Biochemist: The target is the siderophore-interacting protein from Bartonella.

Target sequence: MSKDPFAILDQEDHMRGMEKVEMRIVDKWQPFANLVRVKGRINPTDSKMWQKPNVAVRIDVETIEGKRPTSRVYTVRKYDPSTQTVEIDFVIHKDGLAMRWLNDAKIGSTTFMVGPRPHFIPDENCPFPTLFFADETAIPAIYSILQQWPKGEKAKLYIECGNGAAVDELPKIEGVEHFVYIRKQNEEAGKTGYLVKSAESYLEADKYQIWVACEREETRKIRKHFMNVCALPKDKINAIGYWRYGTSSTQIDAARLEYYTKIVSQGNGLEEFDEFDLPI

Starting minibinder sequence: MTREEKIERLIDYLLNGGDNAERYTDDDGKLVITSDGMDVLSVTKKEFYEILKVAVKAIKEEQ

In silico complex, binder last:
């Protein structure tokens, strides 16, 4: 008996362990203003994959007969294996497919989703404390990470949010400090500069690792600061834009499709790819 | 990963990538598509263009 090693390698891609599941909503409520929390029951094939910290799902938010579903990515804030339930937080914004789906969803509603997709976490083998720079869109990820926080590890959490209640739910852990900016009513998410200024206060950071999840342009500025001013190597910086000011996910998808459709219609191949910088 | 799987992942990126998907060129010259910071697709520029033509055509036919 032997396993084909190439068959194993073919199955070892980074999509391994993901599955399509149906989620049935069992609870939906607002724990505080500007956020809806959904608890959904799933029937996973591999419970251990769902128990990993900071996993994400692609949730079907619009299904039209004869077309591919439109899906959006959300963080699994918490998975309870004893009840087979996930908690997923939806930050309220004005309009969009996800908000319409959420408004129509009620207890007993179902939708399909694909996951769990492991997301980045601080390197557990790094001896240095973690600097987090996040807005409220990343609080569910931080919640999940802190629920499994290694004993004795230290961190500083720089968090900007519109409602301090979101931070109050985070686990209280010795050695994990919170630096929170609560936006005033007239301040827009992505425009305050609090996270960028907090990062720029570090002129040296060689004894830290960096975790960033916020608005795309602020994320880029923070990453560049630690790379260029603090001269940190790339493997000490995990920085992902979770959203983009001024553009909806639908608009980003439309612009992306238009961009690549234009490339295909021109027939020039990808050798001119760098001349047509991807707009999104 | 099979050619068909690559095409499906590319279609998903084009239709559903949203804020969380990015594309970049790695140090080996491959085009990499990520979702939430994790690699979803990694192919040569030549292969990317070949599967891109199929993906765009498939999307147009669904519309």
């Amino acid at each position: 008996m032997s396993k084909d090693p190439f068959a194993i390698l073919d199955q070892e891609d980074h999509m391994r362990g993901m599955e399509k599941v149906e989620m049935r909503i069992v609870d939906k409520w607002q724990p505080f203003a500007n956020l809806v929390r959904v608890k959904g029951r799933i029937n996973p094939t591999d419970s251990k994959m769902w128990q990993k910290p900071n996993v994400a799902v692609r949730i079907d938010v619009e299904t039209i007969e004869g077309k591919r579903p439109t899906s959006r990515v959300y963080t699994v804030r918490k998975y309870d294996p004893s009840t087979q339930t996930v908690e997923i937080d939806f930050v309220i914004h004005k309009d969009g497919l996800a908000m319409r789906w959420l408004n129509d969803a009620k207890i007993g509603s179902t939708t399909f989703m694909v996951g769990p997709r492991p997301h980045f976490i601080p390197d557990e083998n790094c001896p240095f404390p973690t600097l987090f720079f996040a807005d409220e869109t990343a609080i569910p990820a931080i919640y999940s990470i802190l629920q499994q926080w290694p004993k004795g590890e230290k961190a500083k959490l720089y968090i900007e949010c519109g409602n301090g209640a979101a931070v109050d739910e985070l686990p209280k852990i010795e050695g994990v400090e919170h630096f929170v900016y609560i936006r005033k009513q007239n301040e827009e998410a992505g425009k305050t500069g609090y996270l960028v200024k907090s990062a720029e206060s570090y002129l040296e950071a060689d004894k830290y690792q960096i975790w960033v999840a916020c608005e795309r342009e602020e994320t880029r500025k923070i990453r560049k600061h630690f790379m260029n001013v603090c001269a940190l190597p790339k493997d000490k910086i995990n920085a992902i834009g979770y959203w983009r000011y001024g553009t909806s996910s639908t608009q980003i998808d439309a612009a992306r499709l238009e961009y690549y459709t234009k490339i295909v219609s021109q027939g020039n191949g990808l050798e001119e790819f760098d001349e047509f910088d991807l707009p999104i | 990963m099979t050619r068909e799987e690559k095409i499906e992942r590319l279609i998903d990126y084009l239709l559903n990538g949203g804020d969380n998907a990015e594309r970049y060129t790695d140090d080996d010259g491959k085009l990499v598509i990520t979702s939430d910071g994790m690699d979803v697709l990694s192919v040569t520029k030549k292969e990317f263009y070949e599967i891109l033509k199929v993906a765009v055509k498939a999307i147009k036919e669904e519309q």

Structural biologist: Every structure and change in binding described here is a prediction, not a measurement.

Biochemist: Does p.Val56Asn give the binder improved recognition of the target?

Structural biologist: No, predicted recognition is about the same, so the starting design remains the baseline. Val56, in the binder's second helix, rests against target Thr261 and Val264. Asparagine keeps the Val264 contact and hydrogen-bonds to Thr261, which may offset packing lost between binder Asn16 and target Thr70, and between binder Arg23 and target Phe273.

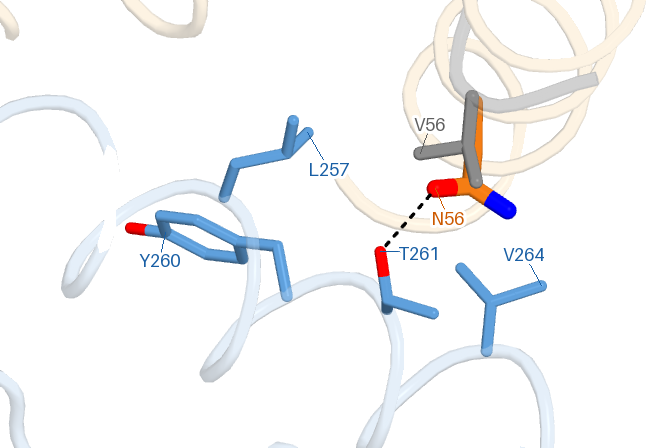
The p.Val56Asn site, with the old side chain gray, the new one orange, and target Leu257, Tyr260, Thr261 and Val264 blue. The close-ups each come from a single predicted structure, whose polar contacts are dashed; the text goes by what most predictions agree on, which may be fewer bonds.

Biochemist: If the baseline acquires p.Asn20Gln, which way would binding move?

Structural biologist: Upward, by prediction, and this variant becomes the baseline. In the binder's loop after the first helix, Asn20 only grazes target Val73 and Tyr242. Glutamine packs against both and against Ile240, probably because its extra methylene provides the reach. Binder Asp36 also gains a salt bridge with target Arg58 and contact with Arg117.

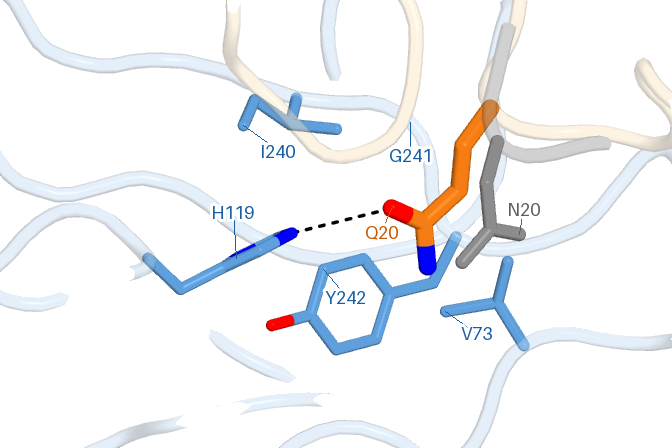
The p.Asn20Gln site with target Val73, His119, Ile240 and Tyr242.

Biochemist: What is the impact of p.Gly18Asn on binding strength?

Structural biologist: Predicted strength decreases sharply, and the baseline stands. Gly18, in the same loop, hydrogen-bonds through its backbone to target Asp253 and Arg256. The variant cannot be placed reliably on the target, so its contacts are unknown. A side chain may crowd this close approach.

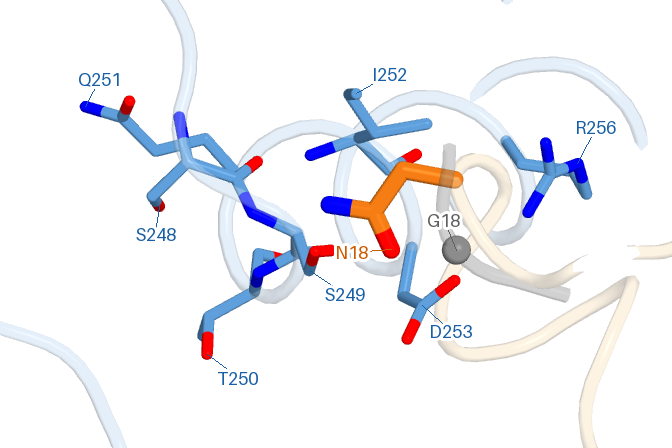
The p.Gly18Asn variant laid onto the baseline's pose, with target Ser249, Ile252, Asp253 and Arg256.

Biochemist: Does p.Tyr24Arg improve recognition?

Structural biologist: No, computed recognition worsens greatly, and the mutation is dropped. Tyr24, in the binder's first strand, has no consistent contact with the target, and the arginine variant has no dependable binding arrangement. Contacts do not explain the loss, though the aromatic ring might support the binder's own fold.

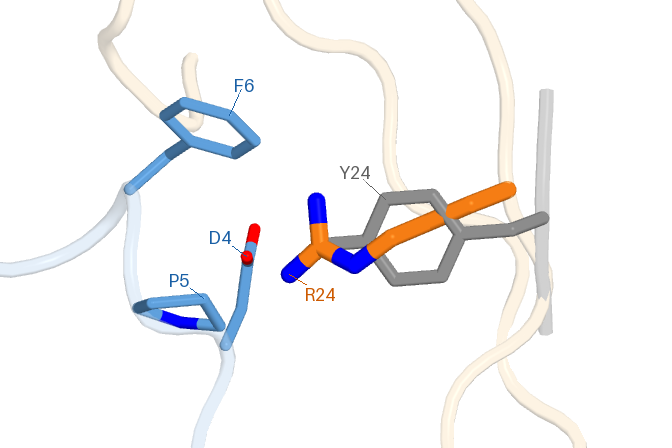
The p.Tyr24Arg variant laid onto the baseline's pose, with target Asp4, Pro5 and Phe6.

Biochemist: Suppose the baseline takes on p.Glu22Ser. Where would binding go?

Structural biologist: Downward, the prediction says, so glutamate stays. Glu22, in the first strand, just brushes target Arg216, while serine makes no lasting contact. Although binder Tyr49 gains packing against target Phe273, removing a negative charge near an arginine may cost a useful attraction.

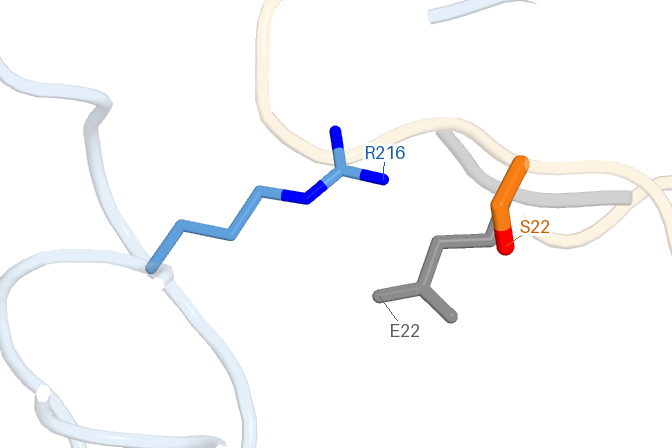
The p.Glu22Ser site with target Arg216.

Biochemist: How does p.Arg9Leu affect binding strength?

Structural biologist: Modelled strength is essentially unaffected, and the baseline is kept. Arg9, in the binder's first helix, makes only glancing contact with target Met15, and leucine finds no steady partner. The position seems to contribute little, since exchanging a charged side chain for a hydrophobic one hardly matters.

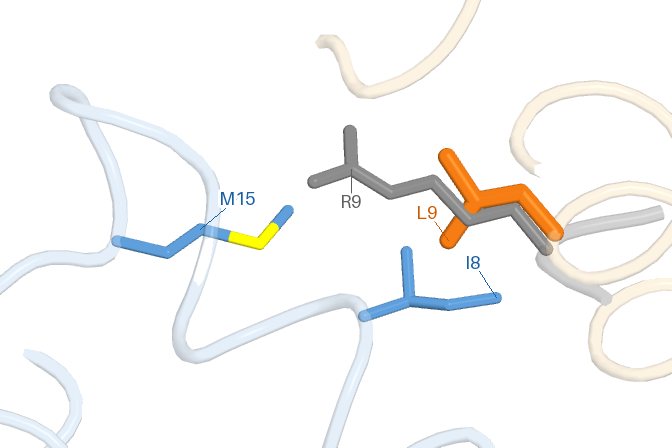
The p.Arg9Leu site with target Ile8 and Met15.

Biochemist: Does p.Gln20Asp confer better recognition?

Structural biologist: No, predicted recognition worsens, so Gln20 is retained. Its packing against target Val73, Ile240 and Tyr242 dwindles to a faint touch on Val73. Aspartate is short, like the original asparagine, which supports the idea that reach matters in this loop. Its charge may also suit this largely hydrophobic patch poorly.

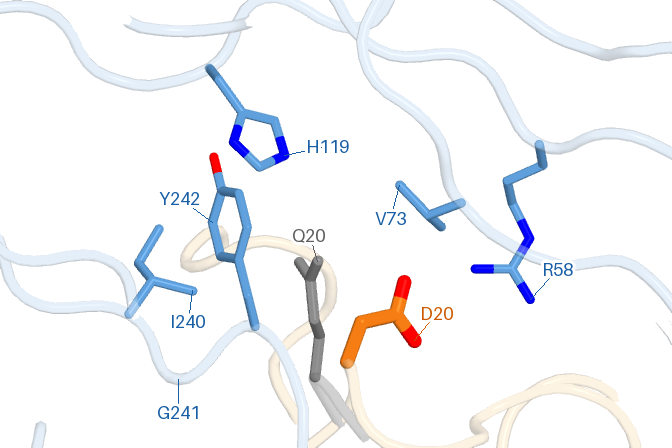
The p.Gln20Asp site with target Val73, His119, Ile240 and Tyr242.

Biochemist: In a trial of p.Asp19Gly, which direction would binding take?

Structural biologist: It is expected to fall, leaving the baseline unchanged. Asp19 in the binder's loop lies against target Trp243 and hydrogen-bonds to Ser249. Glycine merely skims target Arg216, Gly241, Ser249 and Ile252. The binder shifts, and its Asp36 loses its packing and salt bridge with target Arg117. Removing the side chain plausibly sacrifices contact and loosens the loop.

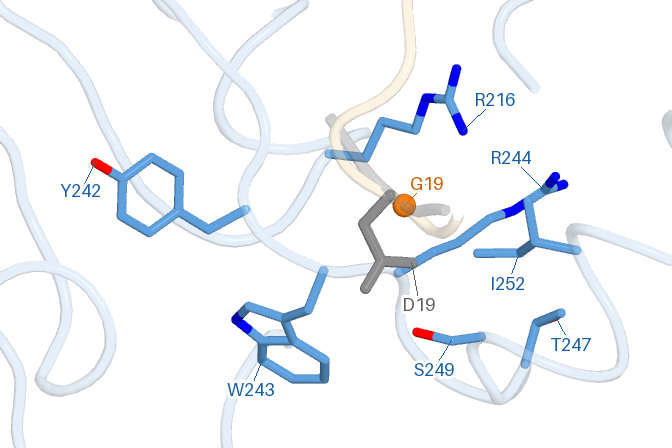
The p.Asp19Gly site with target Arg216, Trp243, Ser249 and Ile252.

Biochemist: What does p.Gly18Arg do to binding strength?

Structural biologist: Computed strength decreases steeply, so glycine stays. No trustworthy placement emerges to show whether the loop's backbone hydrogen bonds to target Asp253 and Arg256 survive. With asparagine and arginine both faring so badly, I infer that this position needs glycine's small size or unusual backbone freedom.

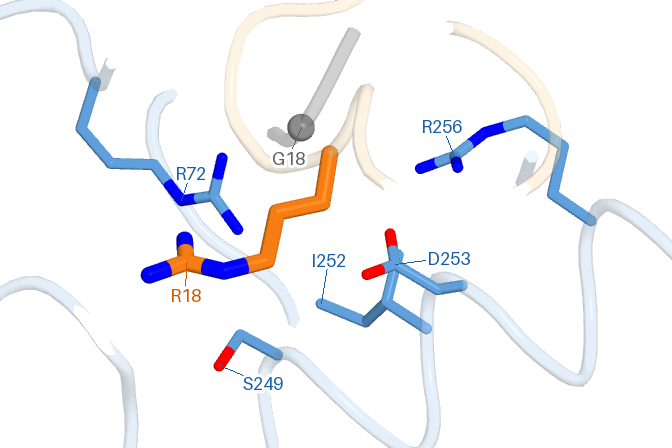
The p.Gly18Arg site with target Arg72, Ile252, Asp253 and Arg256.

Biochemist: Is the target better recognized with p.Arg23Met?

Structural biologist: No, modelled recognition worsens, and the baseline holds. Arg23, in the first strand, hydrogen-bonds to target Tyr260 and lies against Phe273 and Leu278. Methionine touches Tyr260 and Leu278 but cannot donate that hydrogen bond, which may account for part of the loss. Elsewhere, binder Glu8 and Ile11 let go of target Arg68, and binder Tyr13 trades packing against target Tyr260 for a hydrogen bond to the Ile280 backbone.

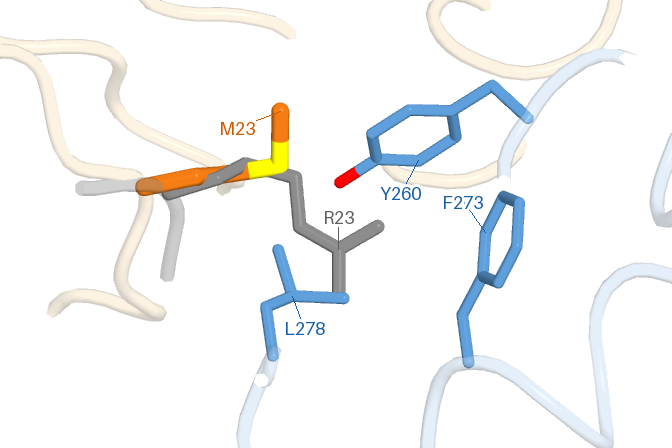
The p.Arg23Met site with target Tyr260, Phe273 and Leu278.

Biochemist: Were the baseline to carry p.Tyr13Val, how would binding move?

Structural biologist: Downward, as computed, so tyrosine remains. From the first helix, Tyr13 leans on target Arg256 and Tyr260, whereas valine meets Ile280 instead. The binder repositions: its Asp19 gains a hydrogen bond to the target's Arg244 backbone and its Val56 reaches target Tyr260, but its Asn16 loses a hydrogen bond to the target's Pro69 backbone. A small branched side chain probably cannot replace the ring's broad surface.

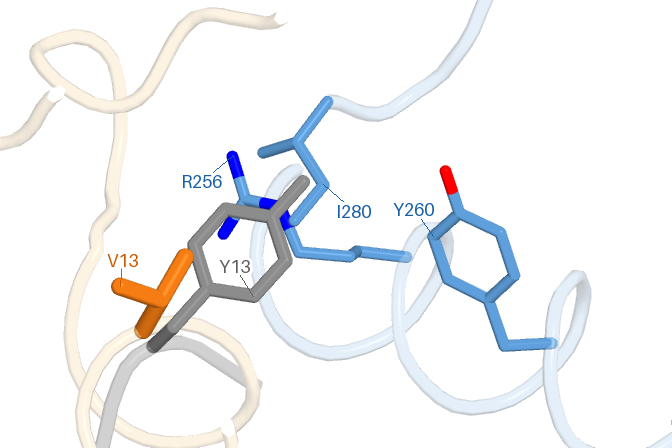
The p.Tyr13Val site with target Arg256, Tyr260 and Ile280.

Biochemist: What effect does p.Ile59Tyr have on binding strength?

Structural biologist: Predicted strength decreases greatly, and the mutation is set aside. Ile59, in the second helix, makes a hydrophobic contact with target Leu257. The variant's position on the target is too uncertain to read new contacts. The bulkier ring might fit poorly against the target or within the binder.

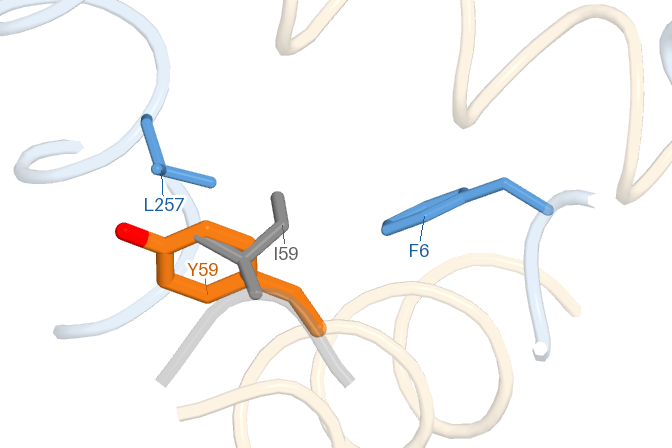
The p.Ile59Tyr site with target Phe6 and Leu257.

Biochemist: Does p.Asp19Pro bring improved recognition?

Structural biologist: Yes, predicted recognition improves, and Pro19 joins Gln20 in the baseline. Proline gives up aspartate's hydrogen bond to target Ser249 but keeps the Trp243 contact and adds Tyr242 and Ile252, while binder Leu14 loses contact with target Arg256. The nonpolar ring likely suits this surface and may stiffen the loop, consistent with flexible glycine doing worse here.

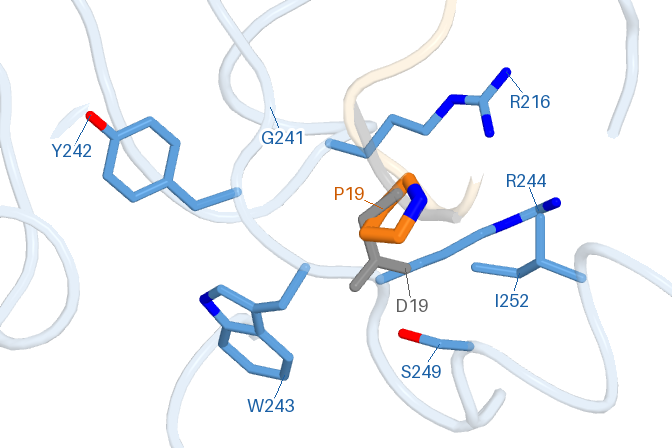
The p.Asp19Pro site with target Tyr242, Trp243, Ser249 and Ile252.

Biochemist: If p.Glu8Gln enters the baseline, where would binding head?

Structural biologist: Far downward, according to the prediction, so glutamate is kept. Glu8, in the first helix, forms a salt bridge with target Arg68. Glutamine is similar in size but neutral, which suggests that the charge matters. The variant yields no reliable complex in which to check that explanation.

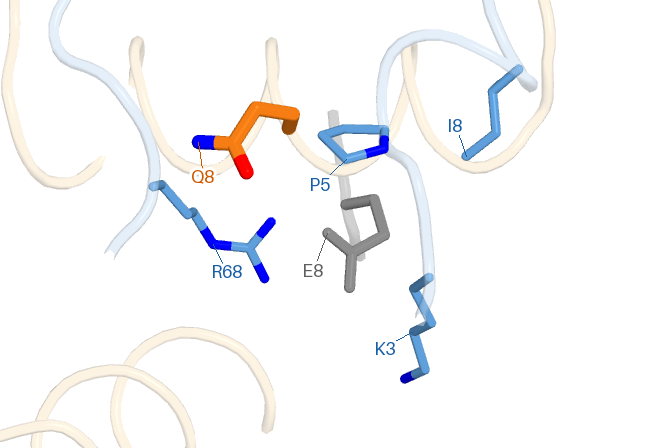
The p.Glu8Gln variant laid onto the baseline's pose, with target Lys3, Pro5, Ile8 and Arg68.

Biochemist: What is the impact of p.Ser35Met on binding strength?

Structural biologist: Modelled strength increases, and the mutation is carried into the baseline. Ser35, in the second strand, hydrogen-bonds to target Arg58, which methionine only brushes. The backbone of binder Gly17 gains a hydrogen bond to Arg58, while binder Arg23 loses contact with target Phe273. Methionine's own contacts do not explain the gain; it may act indirectly by freeing Arg58 for another partner.

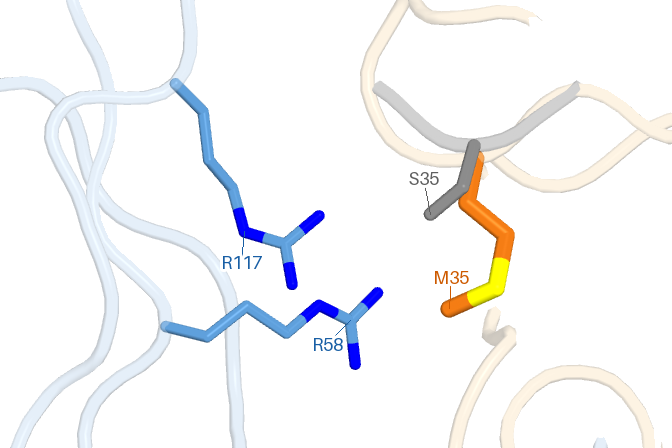
The p.Ser35Met site with target Arg58 and Arg117.

Biochemist: Which design ranks best overall?

Structural biologist: The one combining p.Asp19Pro, p.Asn20Gln and p.Ser35Met. It is predicted to bind far better than the start, with a confidently modelled interface.

Its sequence is: MTREEKIERLIDYLLNGGPQAERYTDDDGKLVITMDGMDVLSVTKKEFYEILKVAVKAIKEEQ

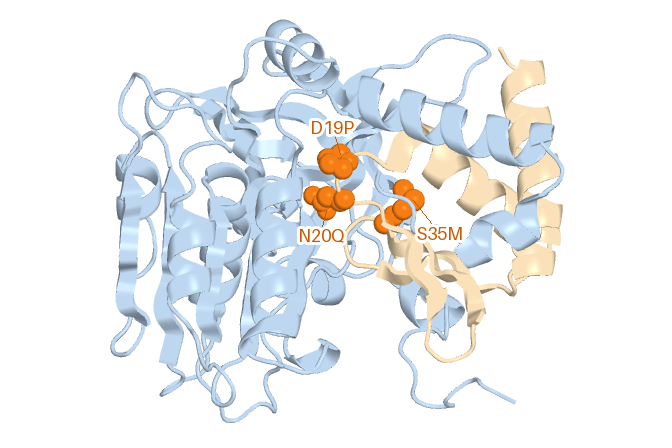
The whole final complex, with the target pale blue, the binder pale orange, and side chains that differ from the start as orange spheres.

Biochemist: What does this target want from a binder?

Structural biologist: The predictions favor a closely fitted binder loop. Gly18 brings its backbone to target Asp253 and Arg256, Pro19 sets a nonpolar ring against target Tyr242, Trp243 and Ile252, and Gln20 has the length to reach target Ile240 and Tyr242.

Around that loop, they favor acidic binder residues at 8 and 22, near target Arg68 and Arg216 respectively, an aromatic Tyr13 and a hydrogen-bonding Arg23 at target Tyr260, an aliphatic Ile59 against target Leu257, and methionine over serine at 35. The modelled interface also rests on polar contacts from binder Asn16 and Asp36 and hydrophobic packing from binder Phe48, Tyr49 and Leu52, although no trial varies these.

Binder positions 9 and 56 tolerate the mutations tried. The predictions argue against shortening residue 20 or putting glycine at 19, and most strongly against adding a side chain at 18, neutralizing Glu8, or introducing arginine at 24 or tyrosine at 59.